Engineer: The target is an HTH hxlR-type domain-containing protein from Bacteroidota: MKKIKSINEEQGDCSKMLFAIQDTLDLISGKWKIKVVGVLLYGKKNFTDLQHRIDGLGAKMLSKELQELEINGLLTRTVNATKPITVTYELTPYGHTLEPIIMSLANWGMEHRQKIIGR

The starting minibinder is: SEEEFERVRARAAELLDADGYSKADLDEDARESFESFVREAGEFGDEDDARYYLIMQAYELATYAEEREDEDTEDVRSVKLVLAAFILALQ

In silico complex, binder last:
């Protein structure tokens, strides 16, 4: 029961989709951001926990990625007045809404690898 | 980096001076917290990364204290004492 769209409707729908995809890419594009979010899906982490879990990510780049994710409302950093004092990073509720996207990327990537390498 | 360090140090000094904190106010808990950050910095293999990490942690503590400038709670005082330890060590 799929409706055949007019050329004008299809062009409008395509443009809206591409614009929305670009908004997503502006937010999470790059080598590191999606991985940082992915690690934080498993709970709050301190800085060195994040760095150790993401191979090849240095302190300056991690700091930059965390700052950008925070500015976009995807994570918060918290100074915990514990003994000792710690600084931790945690996804916001909004940041957690990226979970289905991350899982879809992972699933597609696994199936793609299976197609190319494994049979 | 030198410029970022001097900004953090100057900002922290203003916060501590306004509230009357000094080197003599450092206690065991503040030293332990600072040493914990230093130990984490030692997990980096690159000295520049380790120093950058410490500067960024000092910046986070200074921001915390600045946002709570009007508070005089044990939590805020503890953060300010650790920030003083950063100033002493990063000079």
């Amino acid at each position: 029961m799929k409706k055949i769209k007019s050329i004008n409707e299809e062009q409008g729908d395509c443009s809206k989709m591409l614009f929305a995809i670009q908004d997503t890419l502006d937010l999470i594009s790059g080598k590191w951001k999606i991985k940082v979010v992915g690690v934080l899906l498993y709970g709050k982490k301190n800085f060195t926990d994040l760095q150790h879990r993401i191979d090849g990510l240095g302190a300056k780049m991690l700091s930059k990625e965390l700052q950008e994710l925070e500015i976009n409302g995807l994570l918060t950093r918290t100074v915990n007045a514990t003994k000792p004092i710690t600084v931790t990073y945690e996804l916001t509720p909004y940041g957690h809404t990226l979970e289905p996207i991350i899982m879809s990327l992972a699933n597609w990537g696994m199936e793609h690898r299976q197609k190319i390498i494994g049979r | 980096s030198e410029e970022e360090f001097e900004r953090v140090r100057a900002r922290a000094a203003e916060l501590l001076d306004a509230d009357g904190y000094s080197k003599a106010d450092l206690d065991e808990d503040a030293r332990e917290s600072f040493e914990s950050f230093v130990r984490e910095a030692g997990e980096f293999g690159d000295e520049d990364d380790a120093r950058y990490y410490l500067i960024m942690q000092a910046y986070e503590l200074a921001t915390y204290a600045e946002e709570r400038e009007d508070e005089d709670t044990e939590d805020v005082r503890s953060v300010k004492l650790v920030l003083a330890a950063f100033i002493l060590a990063l000079q």

Analyst: All structures and binding changes here are computed predictions, not measurements.

Engineer: How does the binder fare with E43K+D49Y?

Analyst: The pair is predicted to impair binding severely. Originally, E43 in binder helix 2 rests against target H52, and D49 in helix 3 against target A59. The candidate cannot be placed reliably on the target, so contacts cannot explain the loss. The start remains the reference.

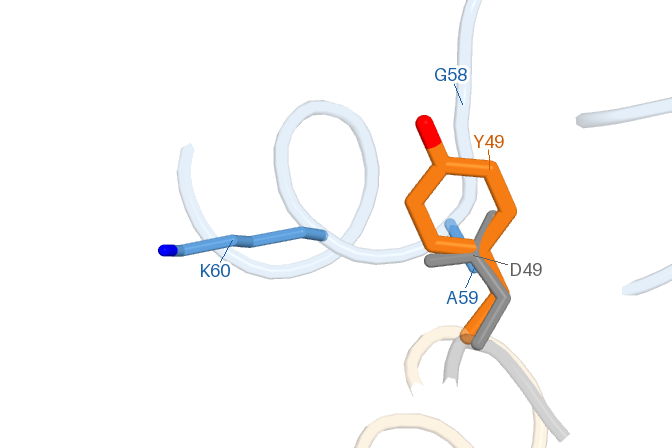
Binder swap D49Y beside target G58, A59 and K60, with the old side chain gray, the new one orange and target residues blue. Here and below, any dashes link polar atoms that lie close in one sampled model; only those that persist from model to model count as bonds in the text.

Engineer: What about Y53F+V82W?

Analyst: That gives a predicted loss. Binder position 53 still meets target F47 without its hydroxyl, and 82, in helix 4, still meets target I85. Some contacts form nearby, but binder F37 leaves target V87 and binder V79 leaves target I85. Tryptophan may crowd this patch, though neither swap is isolated.

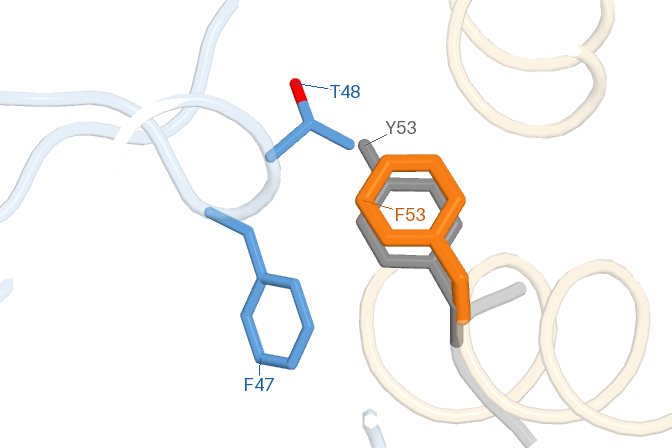
Y53F with target F47 and T48.

Engineer: And S36W alone?

Analyst: It is predicted to impair binding. Both side chains lie against target P84 from helix 2, and binder E40 even gains a hydrogen bond to target T48. The contacts offer no clear cause, but a large ring may fit poorly against this loop.

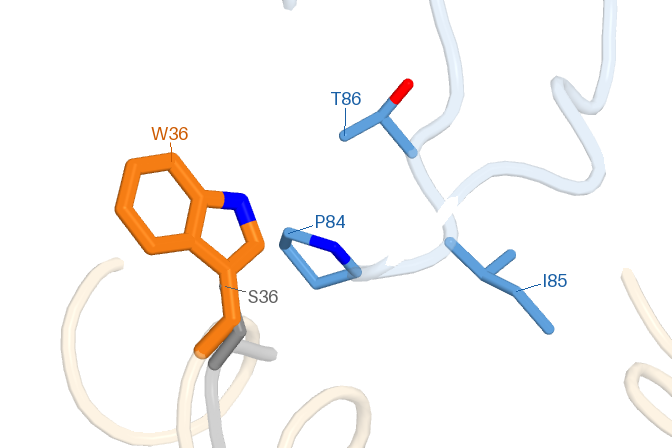
S36W beside target P84, I85 and T86.

Engineer: What does Y52R+D75N do?

Analyst: It brings a predicted loss. In the reference, binder Y52 lies across target A59, K60 and S63, while binder D75 touches target A81. Arginine might be repelled by K60, but the candidate's placement is too uncertain to tell.

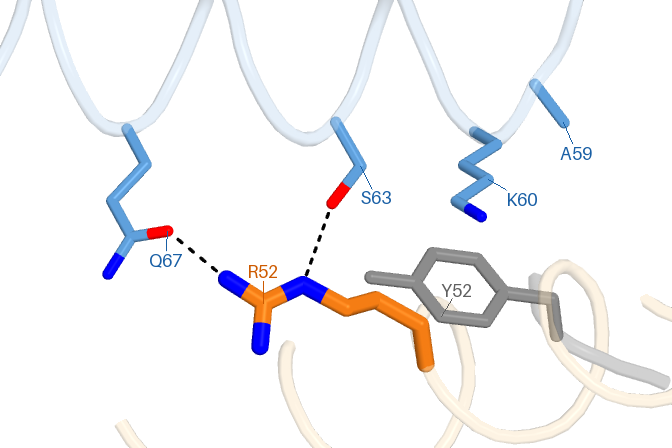
Y52R near target A59, K60, S63 and Q67.

Engineer: How about E60A, in helix 3?

Analyst: This swap is predicted to improve binding, and the candidate becomes the reference. Glutamate's salt bridge to target R77 goes, yet alanine still touches R77 and adds target V87. Binder M56 also meets target S63, while binder E40 loses its hydrogen bond to target N46. A small side chain may let the helix settle against the target's strands, outweighing the charge pair.

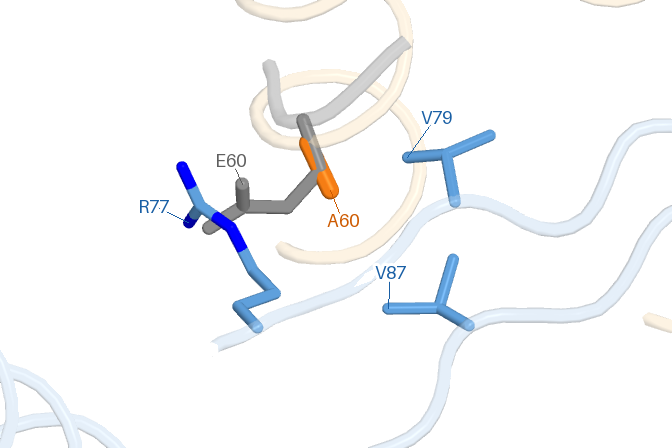
E60A with target R77, V79 and V87.

Engineer: What happens on adding E40Q+Y52M?

Analyst: There is a predicted gain, and both swaps carry forward. Binder position 40 only grazes target N46 and T48, before and after. Methionine keeps tyrosine's contacts with target A59 and K60, though here not S63. Its flexibility may help, or removing the charge at 40 may; the contacts don't settle it.

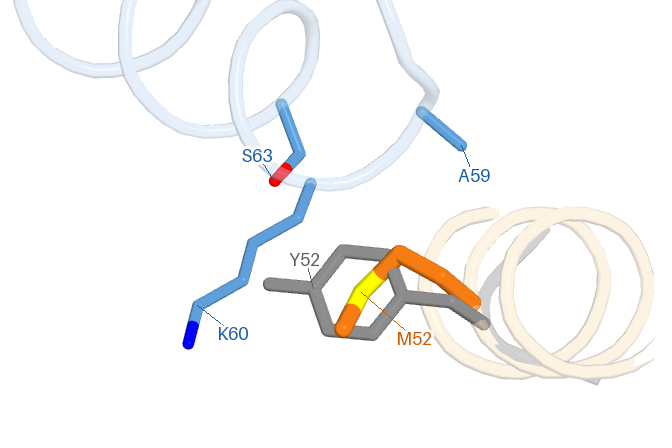
Y52M against target A59, K60 and S63.

Engineer: And Y64F+V79M on the binder?

Analyst: Together they are predicted to impair binding. Either ring at 64 rests on the target's own V79. In helix 4, methionine keeps valine's contact with target I85 and extends to target V79 and A81, so touching more of the surface need not mean fitting it better.

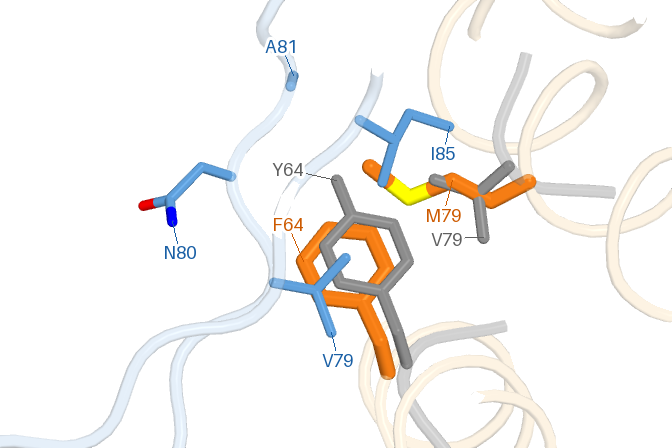
Binder V79M+Y64F near target V79, N80, A81 and I85.

Engineer: What comes of K23M+Y59D?

Analyst: A predicted gain makes this the new reference. Binder position 23, in a loop, has no lasting target contact either way. In helix 3, Y59 hardly reaches target R77, whereas aspartate forms a salt bridge with it. That pairing is the likelier contributor, although the swaps come together.

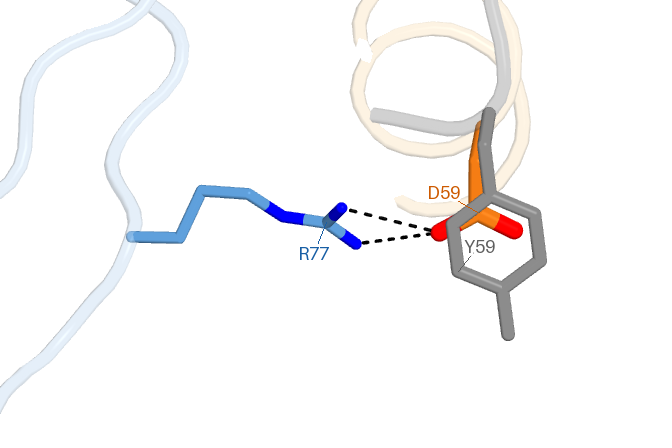
Y59D with target R77.

Engineer: What does Y64F do by itself?

Analyst: Predicted binding is essentially unchanged, so tyrosine stays. The ring still covers target V79, though binder E43 loses a hydrogen bond to target H52. The hydroxyl seems dispensable, which points toward V79M as the cause of that earlier pair's loss.

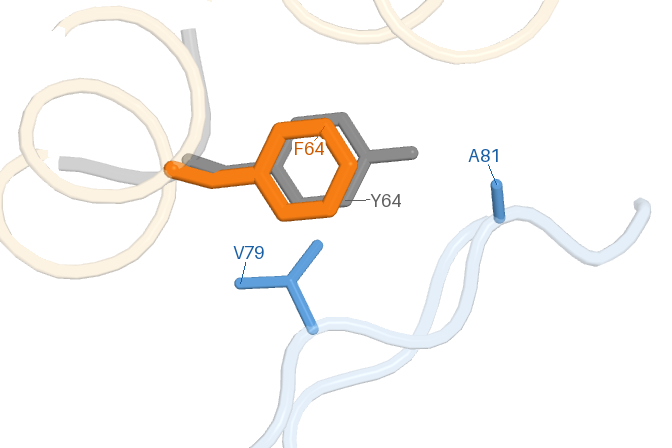
Y64F beside target V79 and A81.

Engineer: And Y64W+V82L?

Analyst: Predicted binding holds about level, and the reference stands. Tryptophan keeps the contact with target V79 and adds a hydrogen bond to its backbone. Leucine sits more fully against target I85 than valine does, but binder V79 loses touch with I85. These changes may cancel.

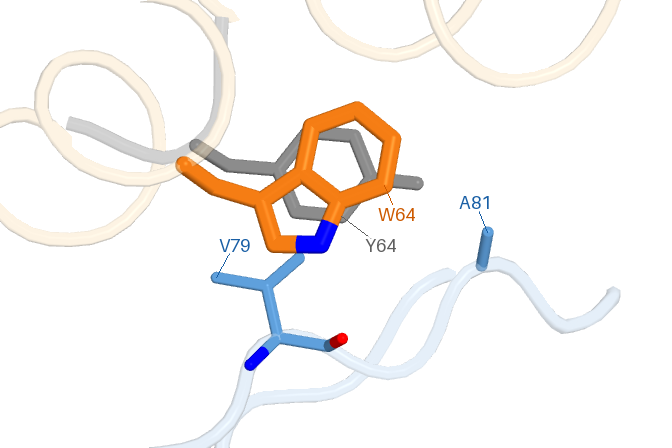
Y64W beside target V79 and A81.

Engineer: How does D49Y+A60Y compare?

Analyst: It shows a large predicted loss. Binder position 49 still touches target A59. Tyrosine at 60 retains target R77 and V87 and hydrogen-bonds to target Y89, but binder D59 loses its salt bridge and binder M56 leaves target Q67. Bulk at 60 may displace the helix, although D49Y also appears in the earlier severe loss.

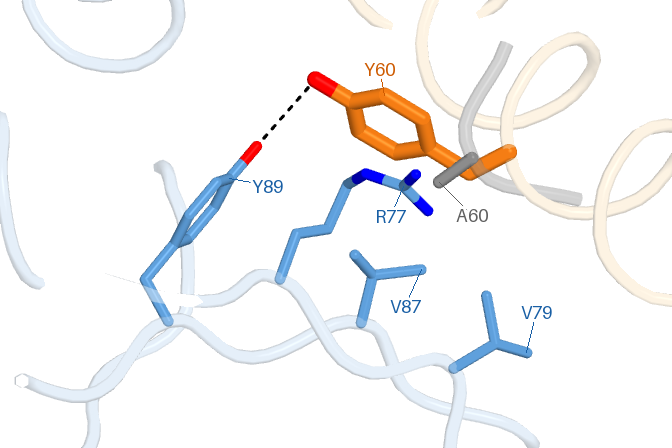
A60Y among target R77, V79, V87 and Y89.

Engineer: What about A60W+V79L?

Analyst: This is predicted to impair binding sharply. Tryptophan adds target V79 to alanine's contacts, and binder position 79 shifts from target I85 to target V79. Binder F37 also loses I85, and binder M52 loses target S63. Neither large ring at 60 is tested alone, but both results suggest limited room.

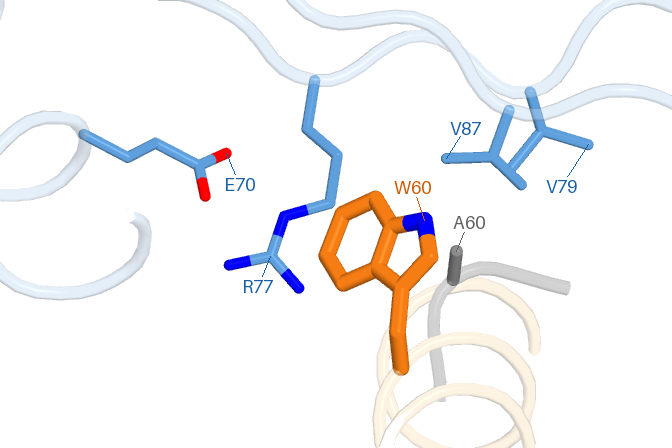
A60W among target E70, R77, V79 and V87.

Engineer: And E43L+F86I?

Analyst: The pair is predicted to improve binding and joins the reference. Leucine gives up glutamate's packing and hydrogen bond with target H52 and merely brushes target T48. Binder position 86, in helix 4, has no stable target contact before or after, and binder V79 slips off target I85. The contacts don't explain this gain.

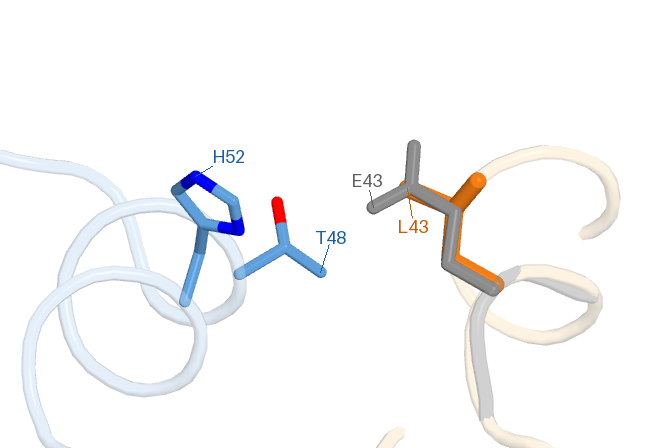
E43L with target T48 and H52.

Engineer: What does M52D+M56F change?

Analyst: Predicted binding barely moves, so both methionines stay. Phenylalanine keeps target F47, S63 and Q67 and reaches L66 and Y89 too. Aspartate keeps target A59 and K60 but loses S63. These helix 3 swaps may offset each other, or both may matter little.

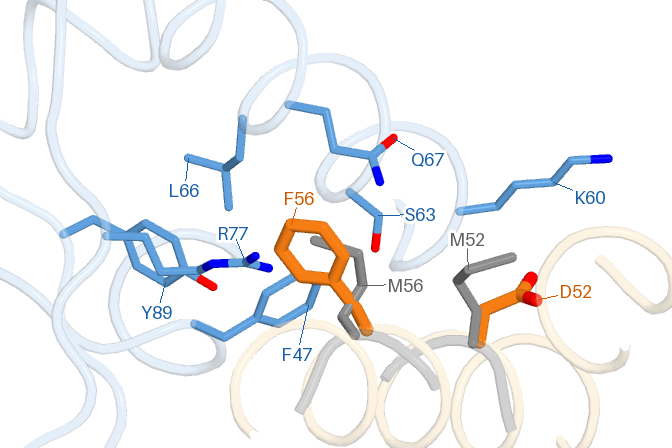
M56F+M52D near target F47, K60, S63, L66, Q67 and Y89.

Engineer: How about S36I+V82M?

Analyst: The result is a predicted loss. Isoleucine still meets target P84, but methionine scarcely reaches target I85, where valine sits. Binder F37 loses target V87, and binder Q40 its hydrogen bond to target T48. Alongside S36W, this suggests that 36 suits a small residue, though V82M may contribute.

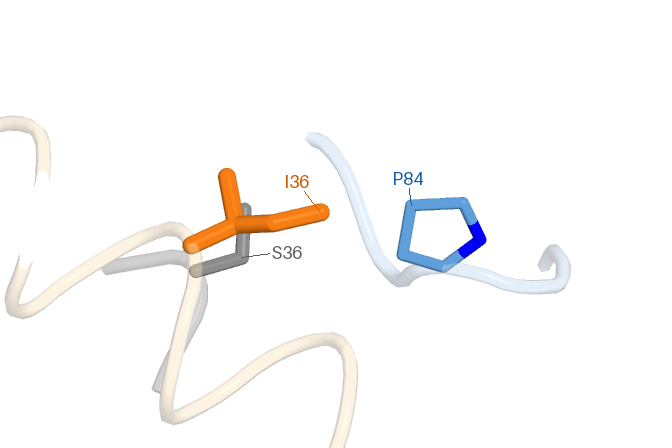
S36I against target P84.

Engineer: And E32D+E74L?

Analyst: The prediction is neutral, and neither swap is kept. In helix 2, either acid only skims target P84. In helix 4, leucine drops glutamate's faint contact with target K83. Both positions appear peripheral.

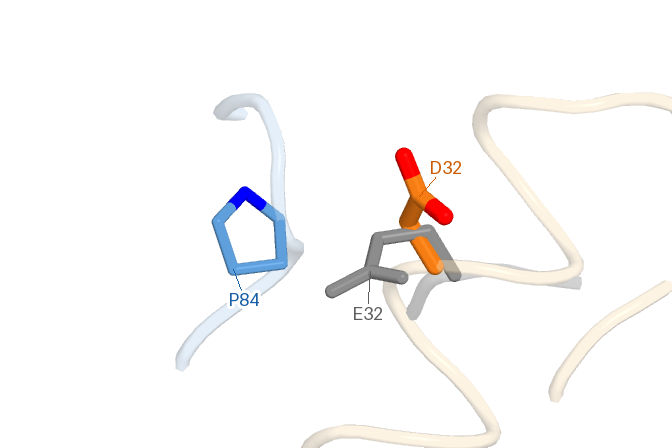
E32D near target P84.

Engineer: Which candidate ranks highest overall?

Analyst: The one carrying K23M+E40Q+E43L+Y52M+Y59D+E60A+F86I, with a confidently modelled interface and a large predicted gain over the start: SEEEFERVRARAAELLDADGYSMADLDEDARESFESFVRQAGLFGDEDDARMYLIMQADALATYAEEREDEDTEDVRSVKLVLAAIILALQ

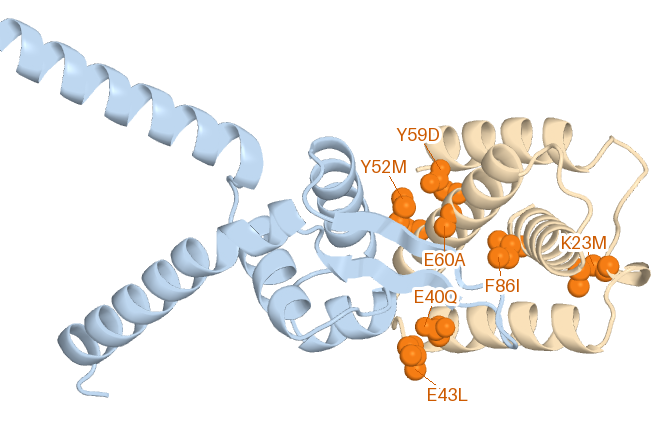
The final complex, with the target pale blue, the binder pale orange and side chains that differ from the start as orange spheres.

Engineer: What does this target want from a binder?

Analyst: The predictions favor a largely nonpolar face with a few charge pairs. Binder F44, Y53 and M56 gather around target F47, and M52 lies along target A59 and K60. Binder F37 and V82 cover target I85, whose backbone hydrogen-bonds to binder S33. Binder L61 and an aromatic residue at 64 cover target V79. Binder D29 and D59 pair with target K83 and R77, and binder Q40 hydrogen-bonds to target T48. Several of these positions are never varied, so their roles rest on modelled contacts alone.

The clearest preferences are for small side chains: alanine at binder 60 and serine at 36. From paired swaps, the predictions also caution against tyrosine at binder 49, arginine at 52, larger residues at 79, and tryptophan or methionine at 82.